Side-chain replacements in a minibinder against a Link domain

The target is the Link domain of human hyaluronan and proteoglycan link protein 4.

Target sequence: VVFPYHPRGGRYKLTFAEAQRACAEQDGILASAEQLHAAWRDGLDWCNAGWLRDGSVQYPVNRPREPCGGLGGTGSAGGGGDANGGLRNYGYRHNAEERYDAFCFT

Starting binder sequence: GKLEELLDKLIDNGFEKPYSIEDKYQVQPIFYGDKIDIHFIFPNGNVLIAFFSSIEEAKEKLKKNREKYLKLLEKYAQ

Here is the predicted structure of the unmutated complex.
């Protein structure tokens, strides 16, 4: 099963290496992009960007809403042209010291 | 206040690094391709995301619409 993880101290705190360790401490491993996509199809809707096994970062939204992926999608100041729910794919992060949440698989 | 400081630092200093005010109110620019998303993270766990097609668009729209963004930040920081 795929689940989102962040430490007690808040959101967007984990480097890639820290995310790997955090999932291992939860008796899991970072999710693959395919595992995240399957979980998203099954209803996973998480309001943060998270690390995946290949060093990429994605942001799964099923139902866009203003505090969670919706700020730019309604024709307001942030927008413009992106009203879709779905997986926002930020791609492979060439700087592994960036900080996000994690998606873990068990 | 703190949200004005958060937003004005972003507008004035650009989008190179994440930063926070009082280790509570965070901004994280995320560059991908030619685009940038800007995530605002609040102590209550809310995340607001602004989407831009370019760094230039982000600078222009954040500045032009400063008060609108500030009102949205205030709304979701509650």

Every structure described here, and every gain, loss or lack of change in binding, is computed rather than measured.

1. The thing to know about D37L is that it greatly weakens the predicted interaction. In the starting binder, Asp37 forms a salt bridge with target Arg88 and both hydrogen-bonds to and packs against target Tyr90. Leucine cannot supply these polar interactions, which may explain why the mutant cannot be placed reliably on the target. The starting sequence remains the working design.

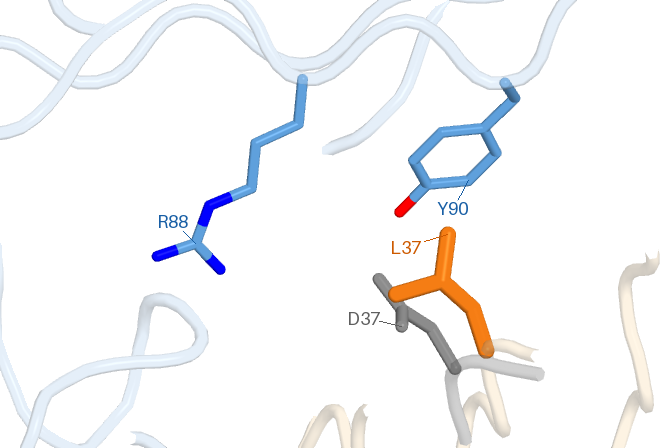
D37L beside target Arg88 and Tyr90, with the old side chain gray, the new one orange and target residues blue. These views use one predicted model apiece and draw its polar contacts as dashes; the description keeps to bonds found in a majority of the models.

2. The predicted effect of Y32D on binding is detrimental. Binder Tyr32 hydrogen-bonds to target Arg88 and rests against Tyr90, whereas the shorter aspartate only grazes them. A negative charge near the arginine apparently does not make up for the lost contact, and the replacement is dropped.

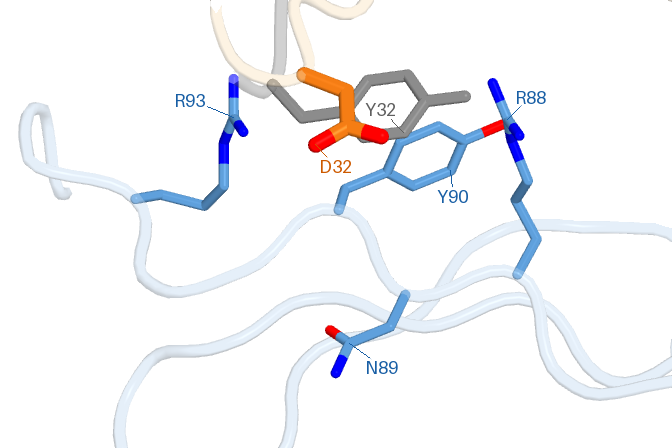
Y32D with target Arg88, Asn89, Tyr90 and Arg93.

3. For I30L, binding is expected to hold. Leucine, like isoleucine, lies against target Tyr90 and Tyr100. The binder shifts, giving up hydrogen bonds to target Arg88, Arg93 and Arg99 while adding packing through its own Gln28 and Tyr32. These changes may roughly cancel, and Ile30 stays.

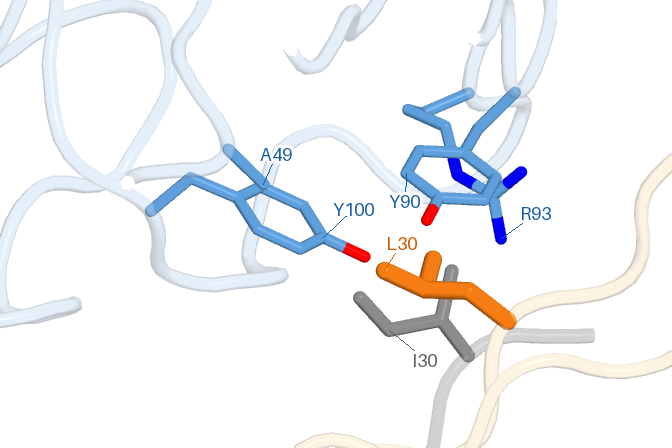
I30L among target Ala49, Tyr90, Arg93 and Tyr100.

4. In a word, the prediction for D23W is neutral. Binder Asp23 sits in a loop without lasting target contact, and tryptophan merely brushes target Gly9 and Lys13. The large ring probably buries too little surface to matter, and the working design is unchanged.

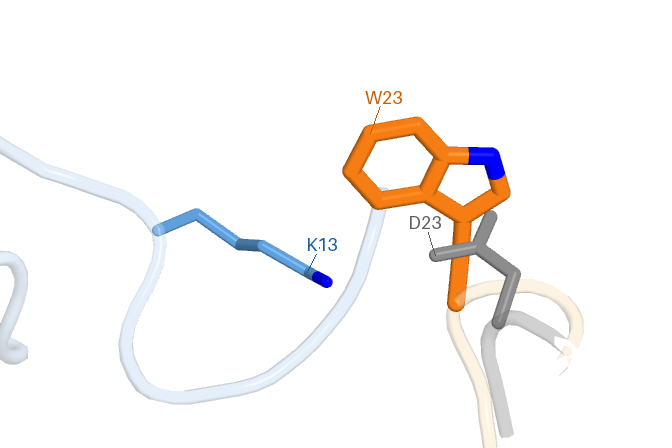
D23W near target Lys13.

5. If you make Q28L/I30W/H39I/K68I, predicted binding goes down. Binder Gln28, Ile30 and His39 originally engage the patch formed by target Tyr12, Tyr90 and Tyr100. The mutant docks differently, with their replacements gathered around target Phe3, while binder position 68 stays out of contact. Added bulk or the loss of the histidine's hydrogen bonds could be responsible; the whole set is discarded.

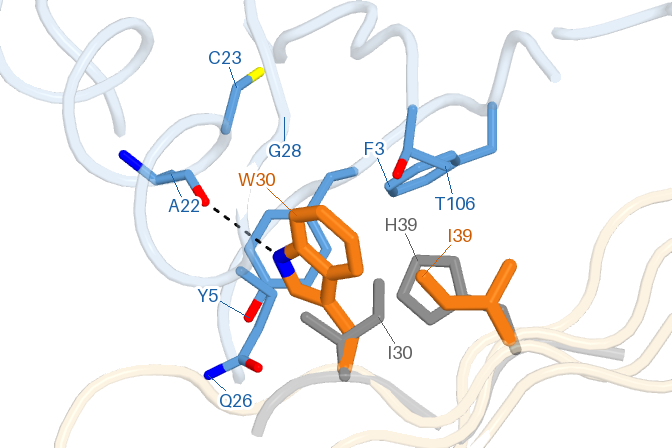
I30W and H39I, with the old binder laid onto the new pose, near target Phe3, Tyr5, Ala22, Cys23, Gln26 and Thr106.

6. The verdict on Q28N/F31I/Y32V/F51V is that it seems to help modelled binding. Binder Asn28 and Ile31 preserve their predecessors' contacts, and Val32 still touches target Tyr90 but has no hydrogen bond to Arg88. On the binder's fourth strand, Val51 gains backbone hydrogen bonds with target Leu71 and Gly73, and Ile49 pairs with the backbone of target Pro67. A smaller, strand-favoring residue at position 51 may let this target loop approach, although no replacement is tested alone. This mutant becomes the working design.

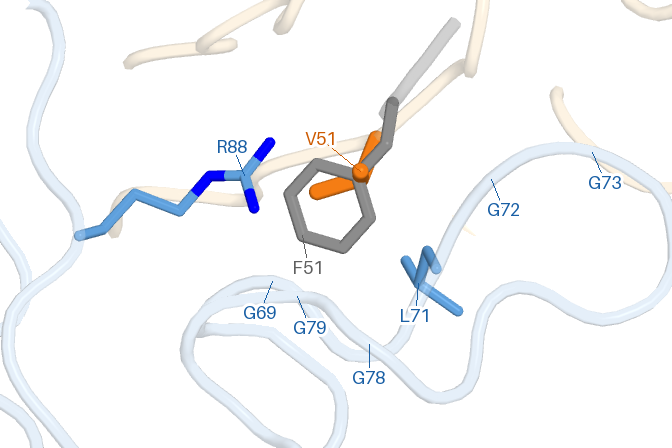
F51V with target Gly69, Leu71, Gly72, Gly73 and Arg88.

7. The point about D37Y is that it weakens the computed interaction. Tyrosine maintains packing against target Tyr90 but gives up the hydrogen bond to it and the salt bridge to target Arg88. Packing alone appears insufficient at this third-strand position, so Asp37 is retained.

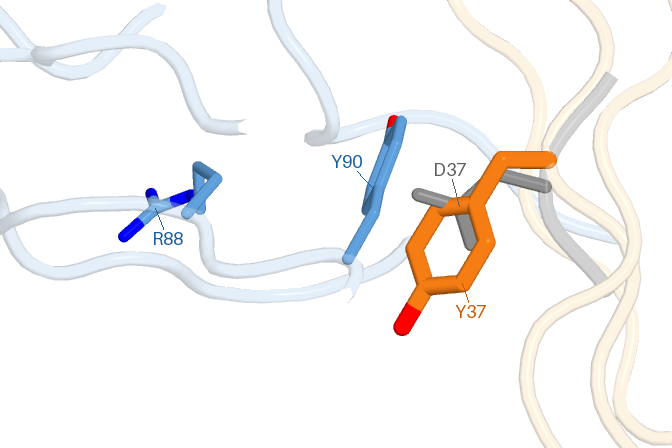
D37Y beside target Arg88 and Tyr90.

8. The effect of L72K on predicted binding is favorable. Leu72, on the binder's second helix, touches target Leu71. Lysine preserves that contact and adds a salt bridge to target Glu66. Its long hydrocarbon stem and charged tip plausibly suit these neighboring nonpolar and acidic residues. Lys72 joins the working design.

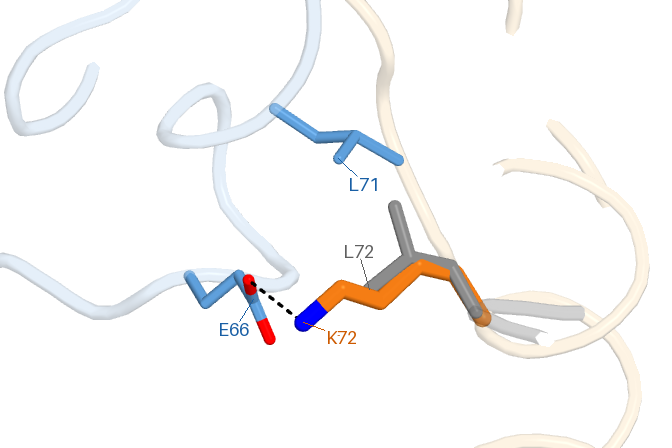
L72K with target Glu66 and Leu71.

9. For V47Y, binding is expected to rise. Val47, on the binder's fourth strand, scarcely reaches the target. Tyrosine extends to pack against target Cys47, Pro67 and Cys68 and hydrogen-bonds to Arg65. The ring seems to fill underused space while its hydroxyl finds a polar partner, and the replacement is carried forward.

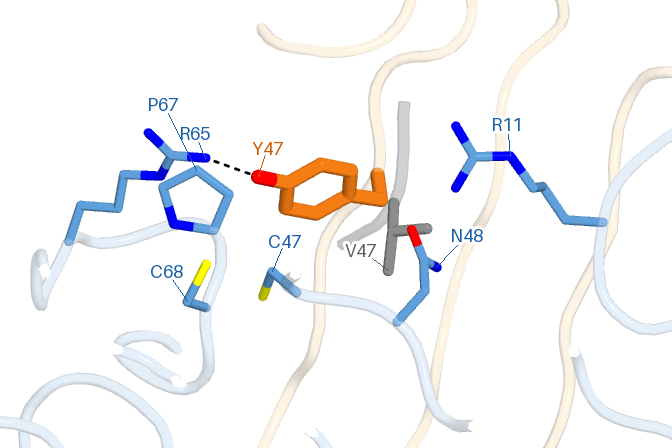
V47Y among target Cys47, Arg65, Pro67 and Cys68.

10. Summed up in a word, L7F/I31P/V32D/K72L is predicted to be worse. Binder Phe7 is out of contact, Pro31 retains the backbone hydrogen bond to target Arg93, and Asp32 gains a salt bridge with target Arg88. Restoring Leu72, however, removes its bridge to target Glu66. Mutant 8 suggests that this reversal contributes, though the other replacements may also matter. None is kept.

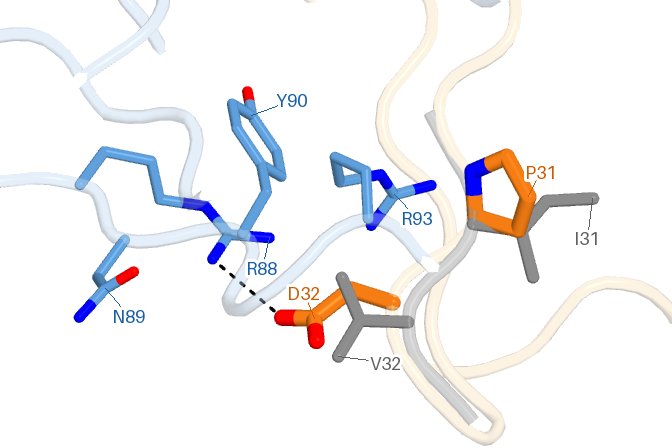
V32D and I31P with target Arg88, Asn89, Tyr90 and Arg93.

11. If you make V51E, modelled binding stays about level. Glutamate adds a salt bridge to target Arg88 and a hydrogen bond to the backbone of Ser76. Meanwhile, backbone pairing with target Gly73 disappears, as does the packing of binder Phe52 against target Gly72 and Gly73. The exchange appears even, and Val51 remains.

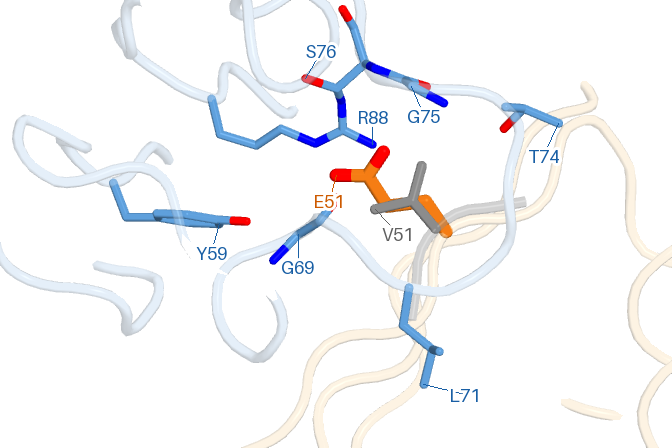
V51E near target Gly69, Leu71, Ser76 and Arg88.

12. The assessment of N28L/I30T/I31Y/I49H is that it seems to hurt predicted binding severely. In the working design, Asn28, Ile30 and Ile31 meet target Tyr12, Tyr90, Tyr100 and Arg93, while binder Ile49 nestles against target Cys47, Tyr59 and Gly69. No dependable arrangement emerges for the mutant. Greater polarity at positions 30 and 49 is a possible but unisolated cause, and the set is rejected.

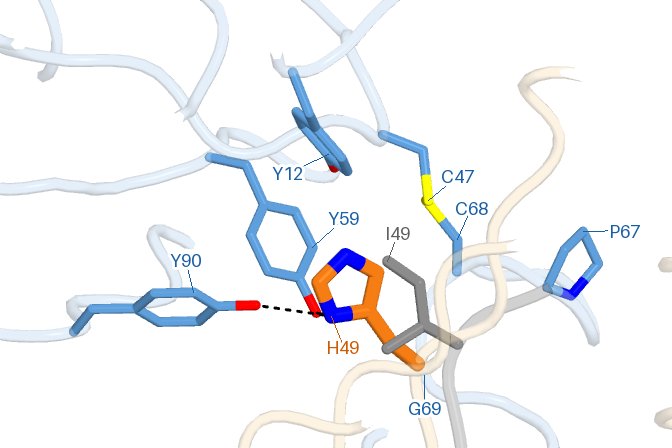
I49H among target Cys47, Tyr59, Pro67 and Gly69.

13. What matters about I30L in the present working design is that it greatly weakens the predicted interaction. Leucine still contacts target Tyr90 and Tyr100, but binder Asn28 leaves target Tyr12, and binder Ile31 and Tyr47 lose their hydrogen bonds to target Arg93 and Arg65, respectively. The same replacement is neutral in mutant 3, so the remodelled interface may be less tolerant of altered branching. Ile30 is kept.

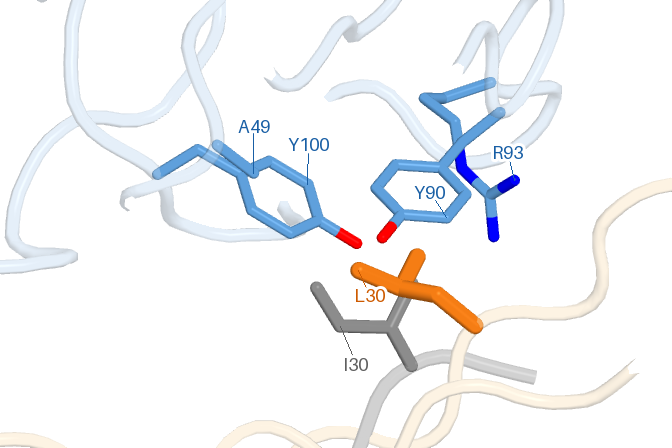
I30L with target Ala49, Tyr90, Arg93 and Tyr100.

14. The computed effect of D37I on binding is strongly detrimental. Isoleucine touches target Tyr90 but cannot reproduce aspartate's polar bonds to it or to Arg88, and binder Lys75 also loses its salt bridge to target Glu66. With leucine and tyrosine faring poorly too, this position appears to need a small acidic side chain. Asp37 stays.

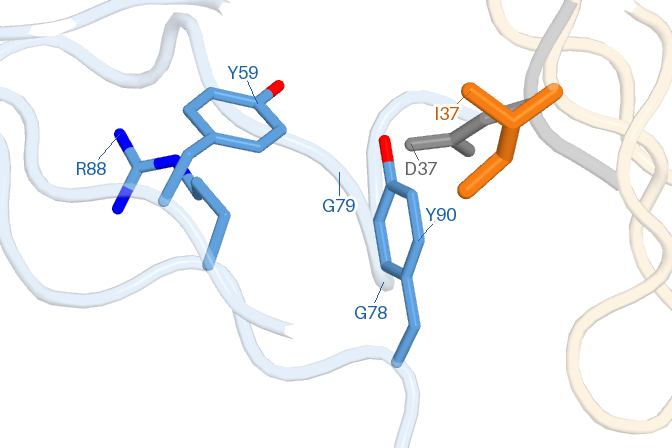
D37I near target Tyr59, Arg88 and Tyr90.

15. For I41Q, the prediction is that binding probably falls. Glutamine keeps this third-strand position against target Arg11 and Tyr12 and adds a hydrogen bond to Asn48. Elsewhere, binder Val51 exchanges its backbone pairing with target Leu71 and Gly73 for pairing with Gly75. The local contacts do not explain a decline, and the working design retains Ile41.

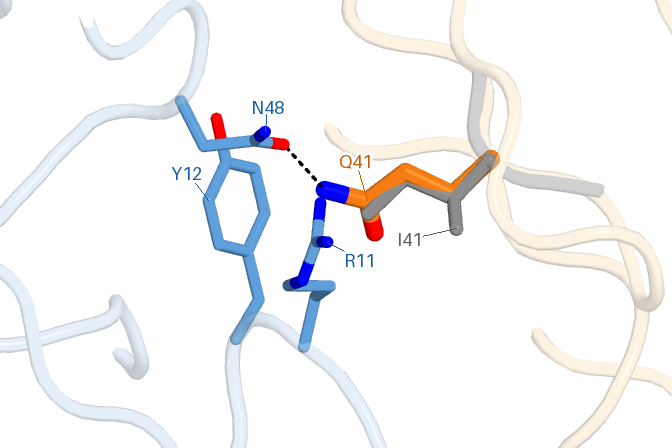
I41Q with target Arg11, Tyr12 and Asn48.

16. The one-word forecast for L10M/L48F/V51S/F52A is neutral. Binder Met10 is out of contact, and Phe48 lies against target Glu66 and Pro67. Binder Ser51 and Ala52 release the target's Gly69 to Gly73 stretch, the binder shifts, and its Asp37 loses the bridge to target Arg88. New contacts with target Thr74, Ser76 and Ala77 may compensate. The mutant is not adopted.

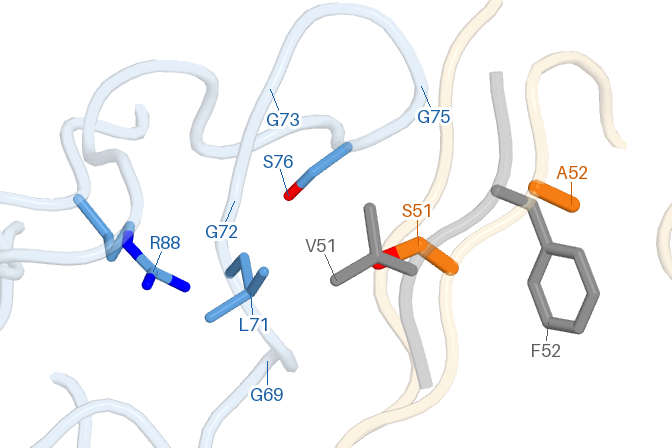
V51S and F52A beside target Gly69, Leu71, Gly72, Gly73, Gly75 and Ser76.

17. If you make N28H/I30L/Y47V/L48I, expected binding goes down. Binder His28 gains a hydrogen bond to target Tyr100 and Leu30 maintains its packing, but Ile48 loses touch with target Leu71. Binder Val47 trades the tyrosine's contacts for packing against target Arg11, Tyr12 and Asn48. Mutants 9 and 13 point to Y47V and I30L as likely liabilities, and the working design stands.

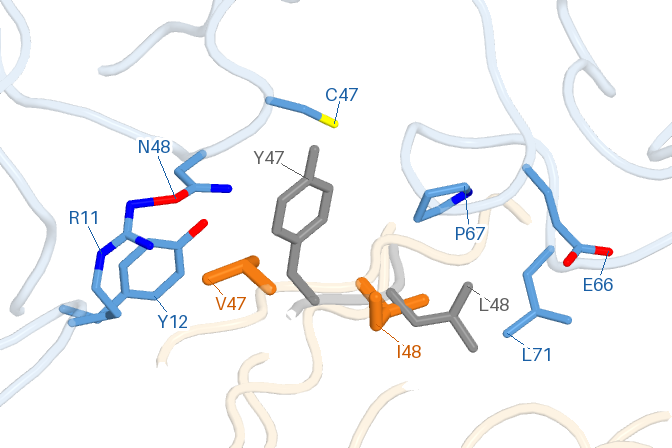
Y47V and L48I with target Arg11, Tyr12, Cys47, Asn48, Pro67 and Leu71.

The best design overall is mutant 9, which carries Q28N/F31I/Y32V/V47Y/F51V/L72K. It is predicted to bind far better than the starting binder, and its interface is modelled with confidence.

Final binder sequence: GKLEELLDKLIDNGFEKPYSIEDKYQVNPIIVGDKIDIHFIFPNGNYLIAVFSSIEEAKEKLKKNREKYLKKLEKYAQ

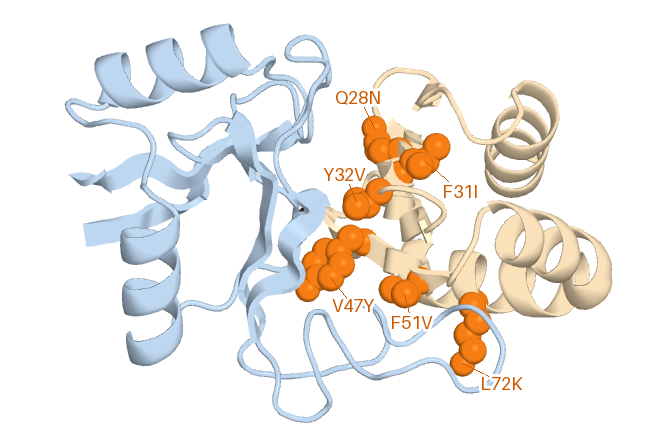
The whole final complex, with the target pale blue, the binder pale orange and side chains that differ from the start as orange spheres.

Against this target, the predictions favor aspartate at binder position 37, facing target Arg88 and Tyr90, and isoleucine at position 30, against target Tyr90 and Tyr100. Binder His39 and Ile41 cover target Tyr12, although the evidence for those exact side chains is weaker.

Along the binder's fourth strand, they favor a tyrosine at position 47 that reaches target Arg65 and Pro67. The β-branched binder residues Ile49 and Val51 accompany backbone pairing with the target's glycine-rich loop, though position 51 also tolerates glutamate. On the helix, lysine is preferred to leucine at position 72, where it meets both target Leu71 and Glu66.

The predictions argue against nonpolar or aromatic residues at binder position 37, leucine at position 30 in the improved interface, and combinations that make positions 30 and 49 polar. An added hydrogen bond or salt bridge is not enough by itself to raise predicted binding when established contacts are lost elsewhere.